Mutating a minibinder against the Capnocytophaga pilin PilA

The target is PilA from Capnocytophaga, annotated as the major pilin, or main building block, of type IV pili. The site combines a sheet and nearby loops rich in aromatic residues with a helical surface where aliphatic side chains lie beside acidic ones.

The target sequence, which may be a single domain of the protein: MKRLKRNLHFIFVFLLATACRVSDTSSEATQVVKVEDRYEMTLPNSLTSQNNLYEEASLQYGNGKSELFVAVIDEDRKELNEVLYQVLKDSLHIKNKKAFVKSFGLKDYFSICKKGWAEAKMMRPTDKQITETTINKYPAVVVETTETVNGIGVFYVVAIVETKKTYYQVFTWTLASKKEKNYQQMKDIINSLKEL

The starting minibinder, 77 residues long: MEDFFRYAFRGYPSFRQRYRQALAFIQSVDGFTELERKFVILYFLYGPDFRFPAGNAEYQELFDRVRELAEEYLRRR

A model of the two together, with the target as the first chain:
Amino acid sequence: MKRLKRNLHFIFVFLLATACRVSDTSSEATQVVKVEDRYEMTLPNSLTSQNNLYEEASLQYGNGKSELFVAVIDEDRKELNEVLYQVLKDSLHIKNKKAFVKSFGLKDYFSICKKGWAEAKMMRPTDKQITETTINKYPAVVVETTETVNGIGVFYVVAIVETKKTYYQVFTWTLASKKEKNYQQMKDIINSLKEL
Amino acid sequence: MEDFFRYAFRGYPSFRQRYRQALAFIQSVDGFTELERKFVILYFLYGPDFRFPAGNAEYQELFDRVRELAEEYLRRR
């Protein structure tokens, strides 16, 4: 123990060189994935298109070896606002659709998402696991949580993003045991969202 | 195997999925009024904690009745 402490300065130089090589194995080339003319993401090249993660996702990519997975749900703000306005306008005496649209935002959409995650027994994030931030200048909420889903430890990094046109749910997940390996890539993925 | 990522998508977290569930429930019940249909949609999208502003007790009572019916429907599935 004490002998290792004095050798740490010399080993520190070697460990930095080794850490750089290890970081290169986690830092890989990327691909840009465009979803029609609506949005794009920048994903690790090791991820490939999937068709069995979530049927309603407009983007689903993964790698079974690294056990890193991505799914995106994009939801049209105009459609969402129209439905809600129509169901509420008479009962709440809402004067016009523009007034309603100003009253509904990212916090309201995130509340809807949380309820859906809880009903699905997928995630129940605590306030400490939730961060208000921006992604590419867009208002966003980021959730980072580890959950046990049917006996399986799952680590999530999720972004809920509000643009002019769209609400996005950007899901990344992996095994809880692979959190440290995959964490930086998960953060890079959610931060890559770009509306077209 | 791939079982753990299937668990991430049990239930339908999207607005579109919630709206489809609302429409399915409405179709399964004979005789909802137009206002009841709107409140079913409101329940599925906003959830059980939605509150009308003060002075809307009649609307709140109707919403609460619709919520109970919707929750029973969901328990049976």

All structures and changes in binding described here are predicted, and none is measured.

In the starting model, the binder's N-terminal loop lies across the target's aromatic face, around F69 and W173. Its first helix sits by target E75, L80 and V83, and its second follows the target helix from L84 to S91. Each round mutates the current lead, meaning the best design so far, and is judged against it.

Round 1 makes F52I in a binder loop, where the phenylalanine rests against target S91 and L92. The mutation is expected to reduce affinity and is set aside. Isoleucine finds no lasting contact, and binder Y46 loses its backbone hydrogen bond to target K115. The shorter, branched side chain probably cannot reach the surface that the ring covers.

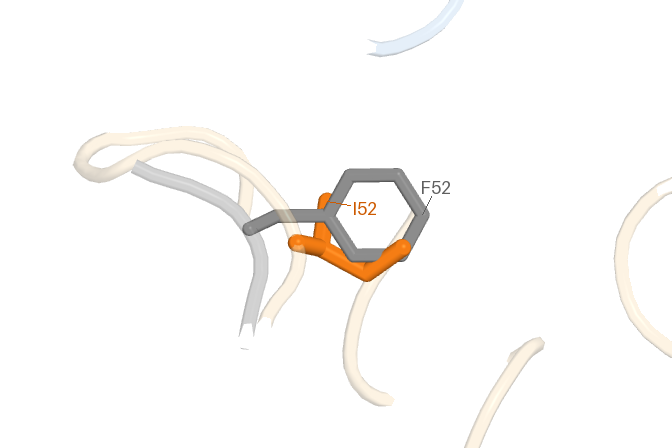
F52I, with the old binder laid onto the new pose, the old side chain gray and the new one orange; target residues, blue in close-ups, are here too distant to be drawn. The close-ups each come from a single predicted structure, whose polar contacts are dashed; the description keeps to bonds found in a majority of the models.

Round 2 tries A8D, at a binder alanine that touches target W173. Predicted affinity stays about the same, so the starting design remains the current lead. The aspartate lies against target V149 instead, while binder F9 leaves target A71. The loop seems able to accommodate a charge here without profiting from it.

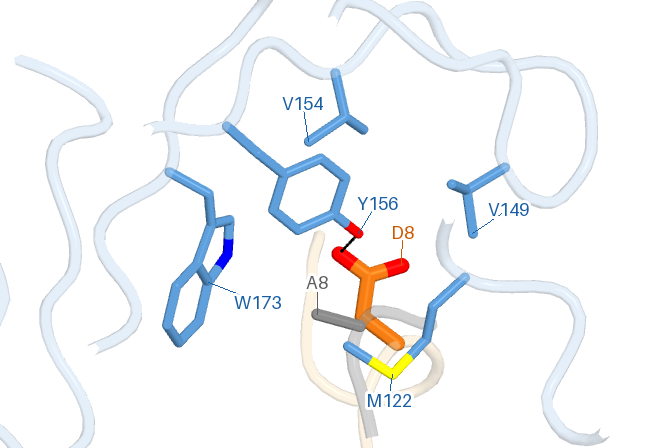
A8D, with target M122, V149, V154, Y156 and W173.

Round 3 combines F4P/F9E/Q17A. Binder F4 sits among target E67, F69, I152, W173 and L175, F9 meets target Y54, A71, F171 and W173, and Q17 touches target E56. The modelled interface is about as good as before, and the mutations are not kept. Proline retains only W173, alanine still touches E56, and glutamate forms a salt bridge with target K121. That charge pair may offset some of the lost aromatic packing, though the separate effects cannot be told apart.

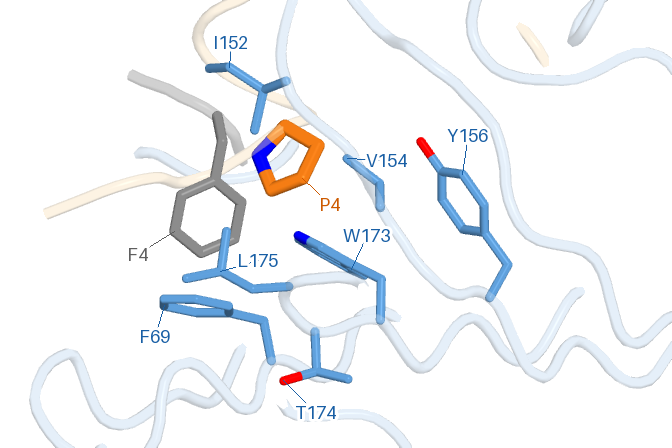
F4P, with target F69, I152, V154, W173 and L175.

Round 4 introduces F4S/D49F/F50L. Binder F4 occupies the broad patch just described, whereas in a later loop D49 has no stable target contact and F50 only grazes target L88. The modelled interface deteriorates sharply, and the set is dropped. The binder can no longer be placed reliably, so there are no new contacts to interpret. Losing the F4 ring is an incomplete explanation, since round 3 tolerates that loss.

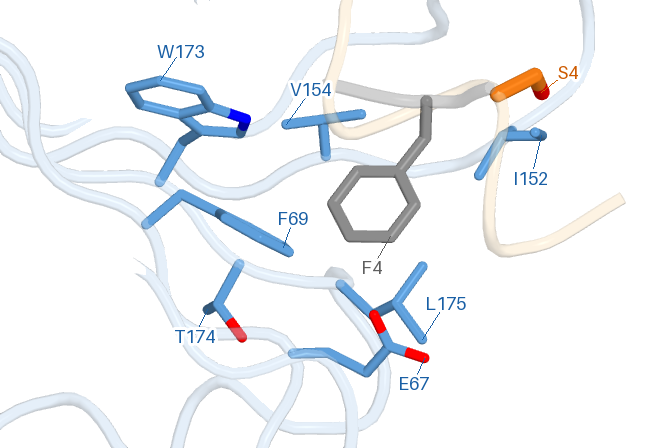
F4S, with target E67, F69, I152, W173 and L175.

Round 5 tests F15Y/K38R/D49L. Binder F15 lies against target L80 and V83 and hydrogen-bonds through its backbone to target E75. Binder K38 touches target V87 and pairs with D90, while D49 has no steady partner. This combination is expected to reduce affinity greatly and is discarded. No dependable bound arrangement emerges. A tyrosine hydroxyl might sit poorly among aliphatic groups, but this round and the previous one also both make position 49 hydrophobic, so the cause stays open.

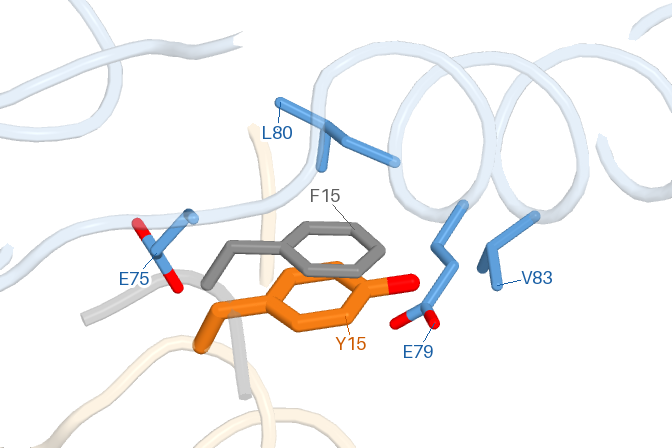
F15Y, with target E75, E79, L80 and V83.

Round 6 makes S14Y/F39Q/I41Y, at binder residues that touch target I73, S91 and V87, respectively. A large deterioration of the modelled interface follows, and the current lead stands. The bound position is again too uncertain to read. Bulky tyrosines could crowd places where smaller residues already meet the target, and glutamine gives up a hydrophobic ring, but no single mutation can be blamed.

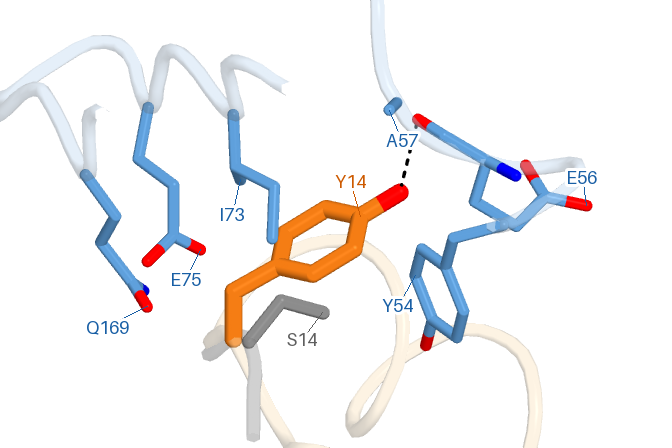
S14Y, with target Y54, E56, I73, E75 and Q169.

Round 7 tries F5R, where the binder's phenylalanine contacts target L53, F69 and W173. The mutation is expected to enhance affinity, and this variant becomes the current lead. Arginine keeps L53 and F69, plausibly through its long aliphatic stem, and gives up W173. Further along, binder R10 reaches target A120, P13 meets target I73, and S14 hydrogen-bonds to target Y54. The salt bridge from binder R18 to target E119 disappears, as does the backbone bond from binder Y46 to target K115. The benefit may therefore come from the loop resettling more than from arginine itself.

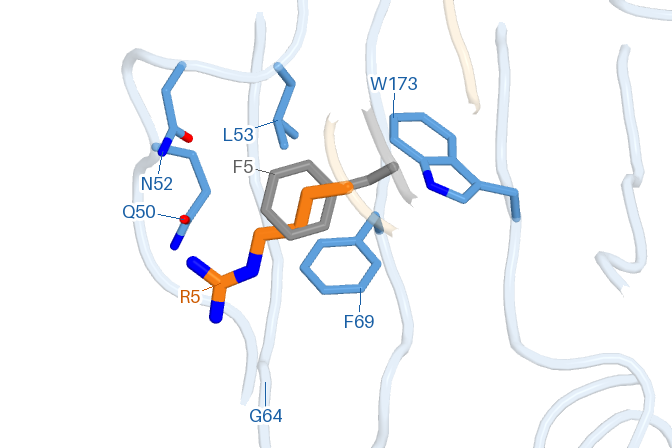
F5R, with target N52, L53, F69 and W173.

Round 8 adds M1R/A8V/L45I. In the current lead, binder M1 brushes target E67 and L175, A8 touches target Y156 and W173, and L45 only skims target V83, L84 and I112. The modelled interface improves, and all three mutations are carried forward. Valine keeps the alanine's partners and adds target V154, isoleucine settles against L84, and R1 holds no steady contact. Elsewhere, binder R6 gains target N52, F9 gains target M122, and Y12 forms a backbone hydrogen bond to target Y54, although some other loop contacts lapse. Closer hydrophobic fit at positions 8 and 45 is a reasonable explanation, but neither is tested alone.

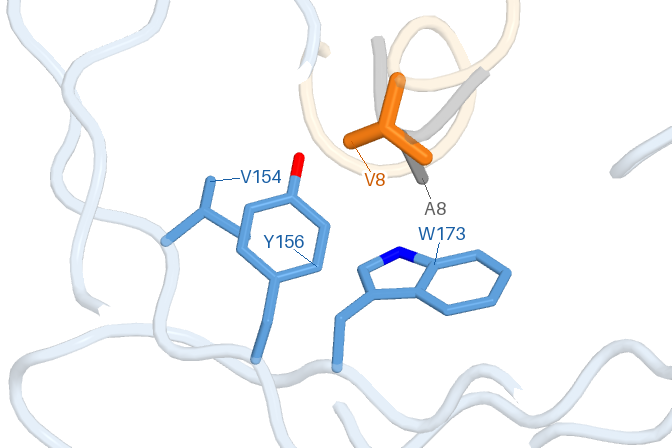
A8V, with target V154, Y156 and W173.

Round 9 makes Y7L, at a binder tyrosine that by now has no persistent target contact. Expected affinity is essentially unchanged, and the tyrosine stays. Leucine touches target N150, and binder F4 regains target V154. Resting a nonpolar side chain against a polar asparagine probably offers little.

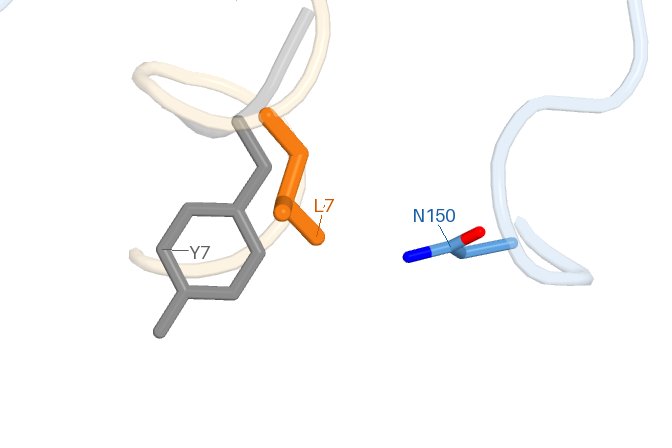
Y7L, with target N150.

Round 10 applies F4R/F9D/R10I. Binder F4 currently touches target I152, F9 nestles among target Y54, A71, M122, F171 and W173, and R10 just reaches target A120. Here the modelled interface deteriorates, so the set is not adopted. R4 has no stable partner, D9 only grazes target N52 and L53, and I10 picks up M122. Binder Y12 also loses a hydrogen bond to target W117. Replacing both rings with charges likely leaves more hydrophobic surface uncovered than the isoleucine can make up for.

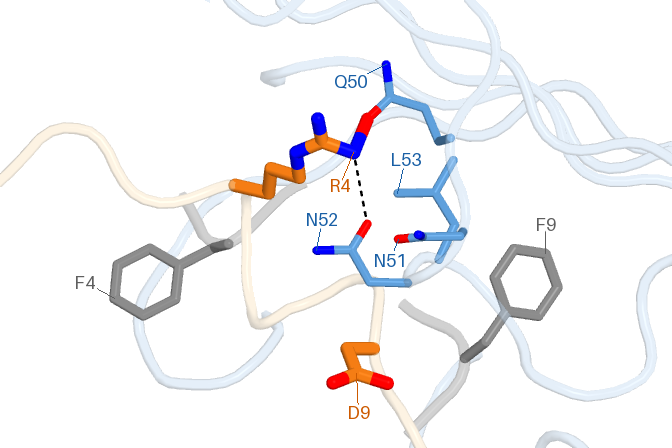
F9D and F4R, with the old binder laid onto the new pose, near target Q50, N51, N52 and L53.

Round 11 tests R1M/R5F/V29I, which includes two reversions. Binder R5 lies on target F69, while R1 and V29 make no steady contact. Predicted affinity hardly moves, and the current lead is retained. F5 touches F69 and W173, M1 brushes target E67, and I29 stays out of the interface, while binder R6, Y12 and F15 each lose some packing. Set beside round 7, this suggests that the advantage of arginine at position 5 depends on the surrounding sequence.

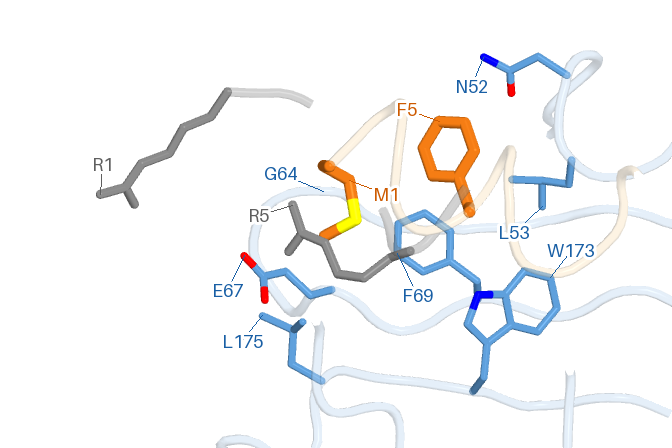
R5F and R1M, with target L53, E67, F69, W173 and L175.

Round 12 makes Y59G in the binder's third helix, where the tyrosine leans on target S91. Glycine is expected to reduce affinity and is not kept. It has only glancing contact with target H93 and I94. Binder F39 also loses S91, and K38 loses its hydrogen bond to the backbone of target Q86. The ring probably supports this edge of the interface, and glycine may loosen the helix as well.

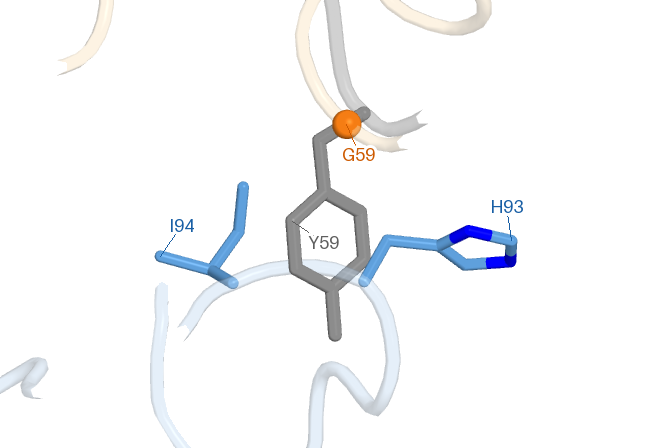
Y59G, with the old binder laid onto the new pose, near target H93 and I94.

Round 13 tries F15K. The binder's phenylalanine now contacts target E75, L80, V83 and L84, with its backbone still bonded to E75. The modelled interface deteriorates severely, and the mutation is rejected. Lysine forms a salt bridge with E75, but the hydrophobic contacts vanish and the binder shifts. Binder R16 loses its own backbone bond to E75, and Y19 leaves V83. A new charge pair apparently cannot replace a ring that seats the first helix.

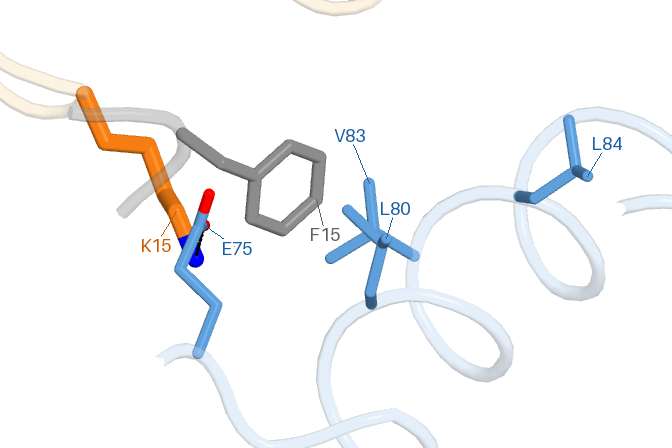
F15K, with target E75, L80, V83 and L84.

Round 14 combines R1M/Y7L/F9D. Neither R1 nor Y7 of the binder has a steady partner, while F9 fills the patch formed by target Y54, A71, M122, F171 and W173. Together the mutations are expected to enhance affinity, and the variant takes over as the current lead. L7 now lies against Y54, M122, F171 and W173 and makes a backbone-to-backbone hydrogen bond with target L53. D9 hydrogen-bonds to target N150, and M1 remains free. Binder D3 and F4 gain backbone hydrogen bonds to target N150 and W173, respectively, while V8 leaves target Y156 and W173.

The loop appears to have rearranged so that leucine inherits the hydrophobic role of F9. Y7L alone is neutral in round 9, perhaps because F9 still fills that patch, and F9D belongs to an unfavorable set in round 10, which lacks both L7 and F4. Mutations can thus behave differently together than apart.

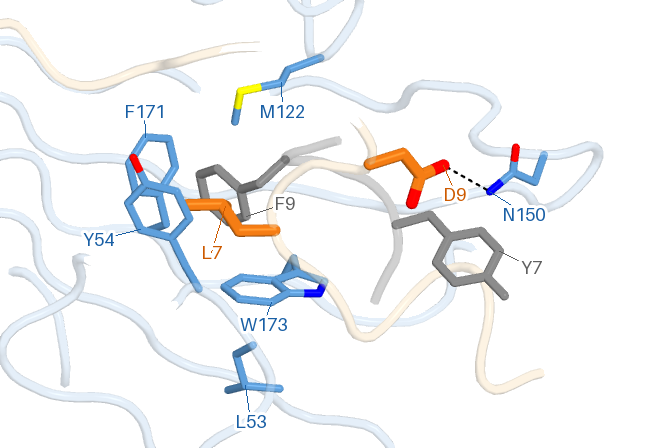
Y7L and F9D, with the old binder laid onto the new pose, among target L53, Y54, M122, N150, F171 and W173.

Round 15 introduces R5F/I41Y/L42W. Binder R5 touches target F69, and in the second helix I41 meets target V87 while L42 meets V87 and L88. Affinity is expected to fall steeply, so none of these is retained. The model gives no trustworthy placement for the binder. Since R5F is tolerated in round 11, crowding by the larger aromatics is the likelier cause. I41Y also appears in round 6, although it is never tested alone.

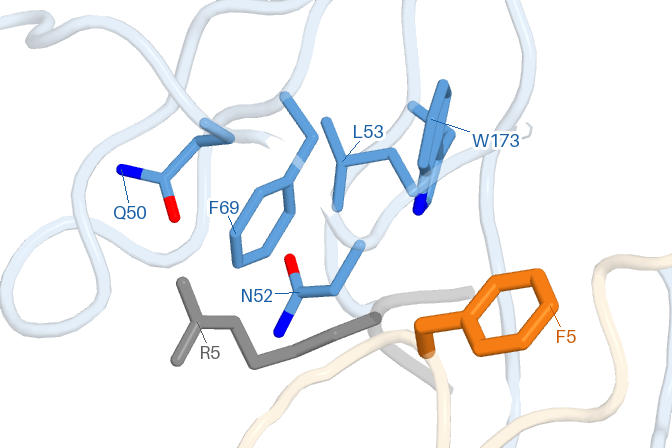
R5F, with target N52, L53, F69 and W173.

Round 16 makes R16K, at a binder residue whose backbone hydrogen-bonds to target E75. The modelled interface neither improves nor deteriorates appreciably, and arginine stays. Lysine preserves that bond and adds a salt bridge to target E79, while binder F4 gains target T174. The backbone bond is available to either residue, and a salt bridge may add little if water can reach it.

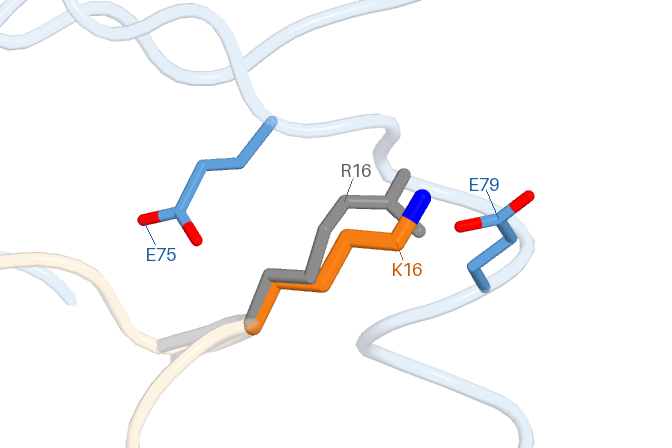
R16K, with target E75 and E79.

The best design overall comes from round 14 and carries F5R/Y7L/A8V/F9D/L45I, with position 1 back to methionine. These mutations are expected to enhance affinity greatly over the starting design, and the interface is modelled with confidence.

Its sequence: MEDFRRLVDRGYPSFRQRYRQALAFIQSVDGFTELERKFVILYFIYGPDFRFPAGNAEYQELFDRVRELAEEYLRRR

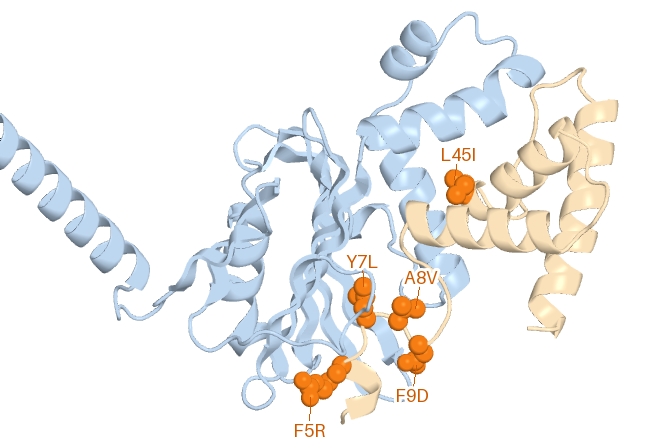
The whole final complex, with the target pale blue, the binder pale orange and the side chains that differ from the start as orange spheres.

The predictions favor a binder that covers both hydrophobic regions of this site. On the aromatic face, binder F4 spreads over target F69, I152, V154, W173 and L175, while L7 covers target Y54, M122, F171 and W173 with V8 alongside. Once leucine holds that patch, position 9 can be polar and bond to target N150. Position 5 accepts arginine or phenylalanine against target F69, with a preference that seems to vary with context.

On the helical side, the models favor phenylalanine at binder position 15 against target L80, V83 and L84, with the backbone of positions 15 and 16 bonded to target E75. Either arginine or lysine serves at 16. Aliphatic residues at binder positions 41, 42 and 45 suit target V87, L88 and I112, and the rings of F52 and Y59 are worth keeping beside target S91. The predictions argue against lysine at 15, shrinking the rings at 52 or 59, and stripping hydrophobic residues from the N-terminal loop without compensation. Bulky aromatics at 41 and 42 and hydrophobic replacements for D49 also call for caution, though that evidence comes only from combined mutations.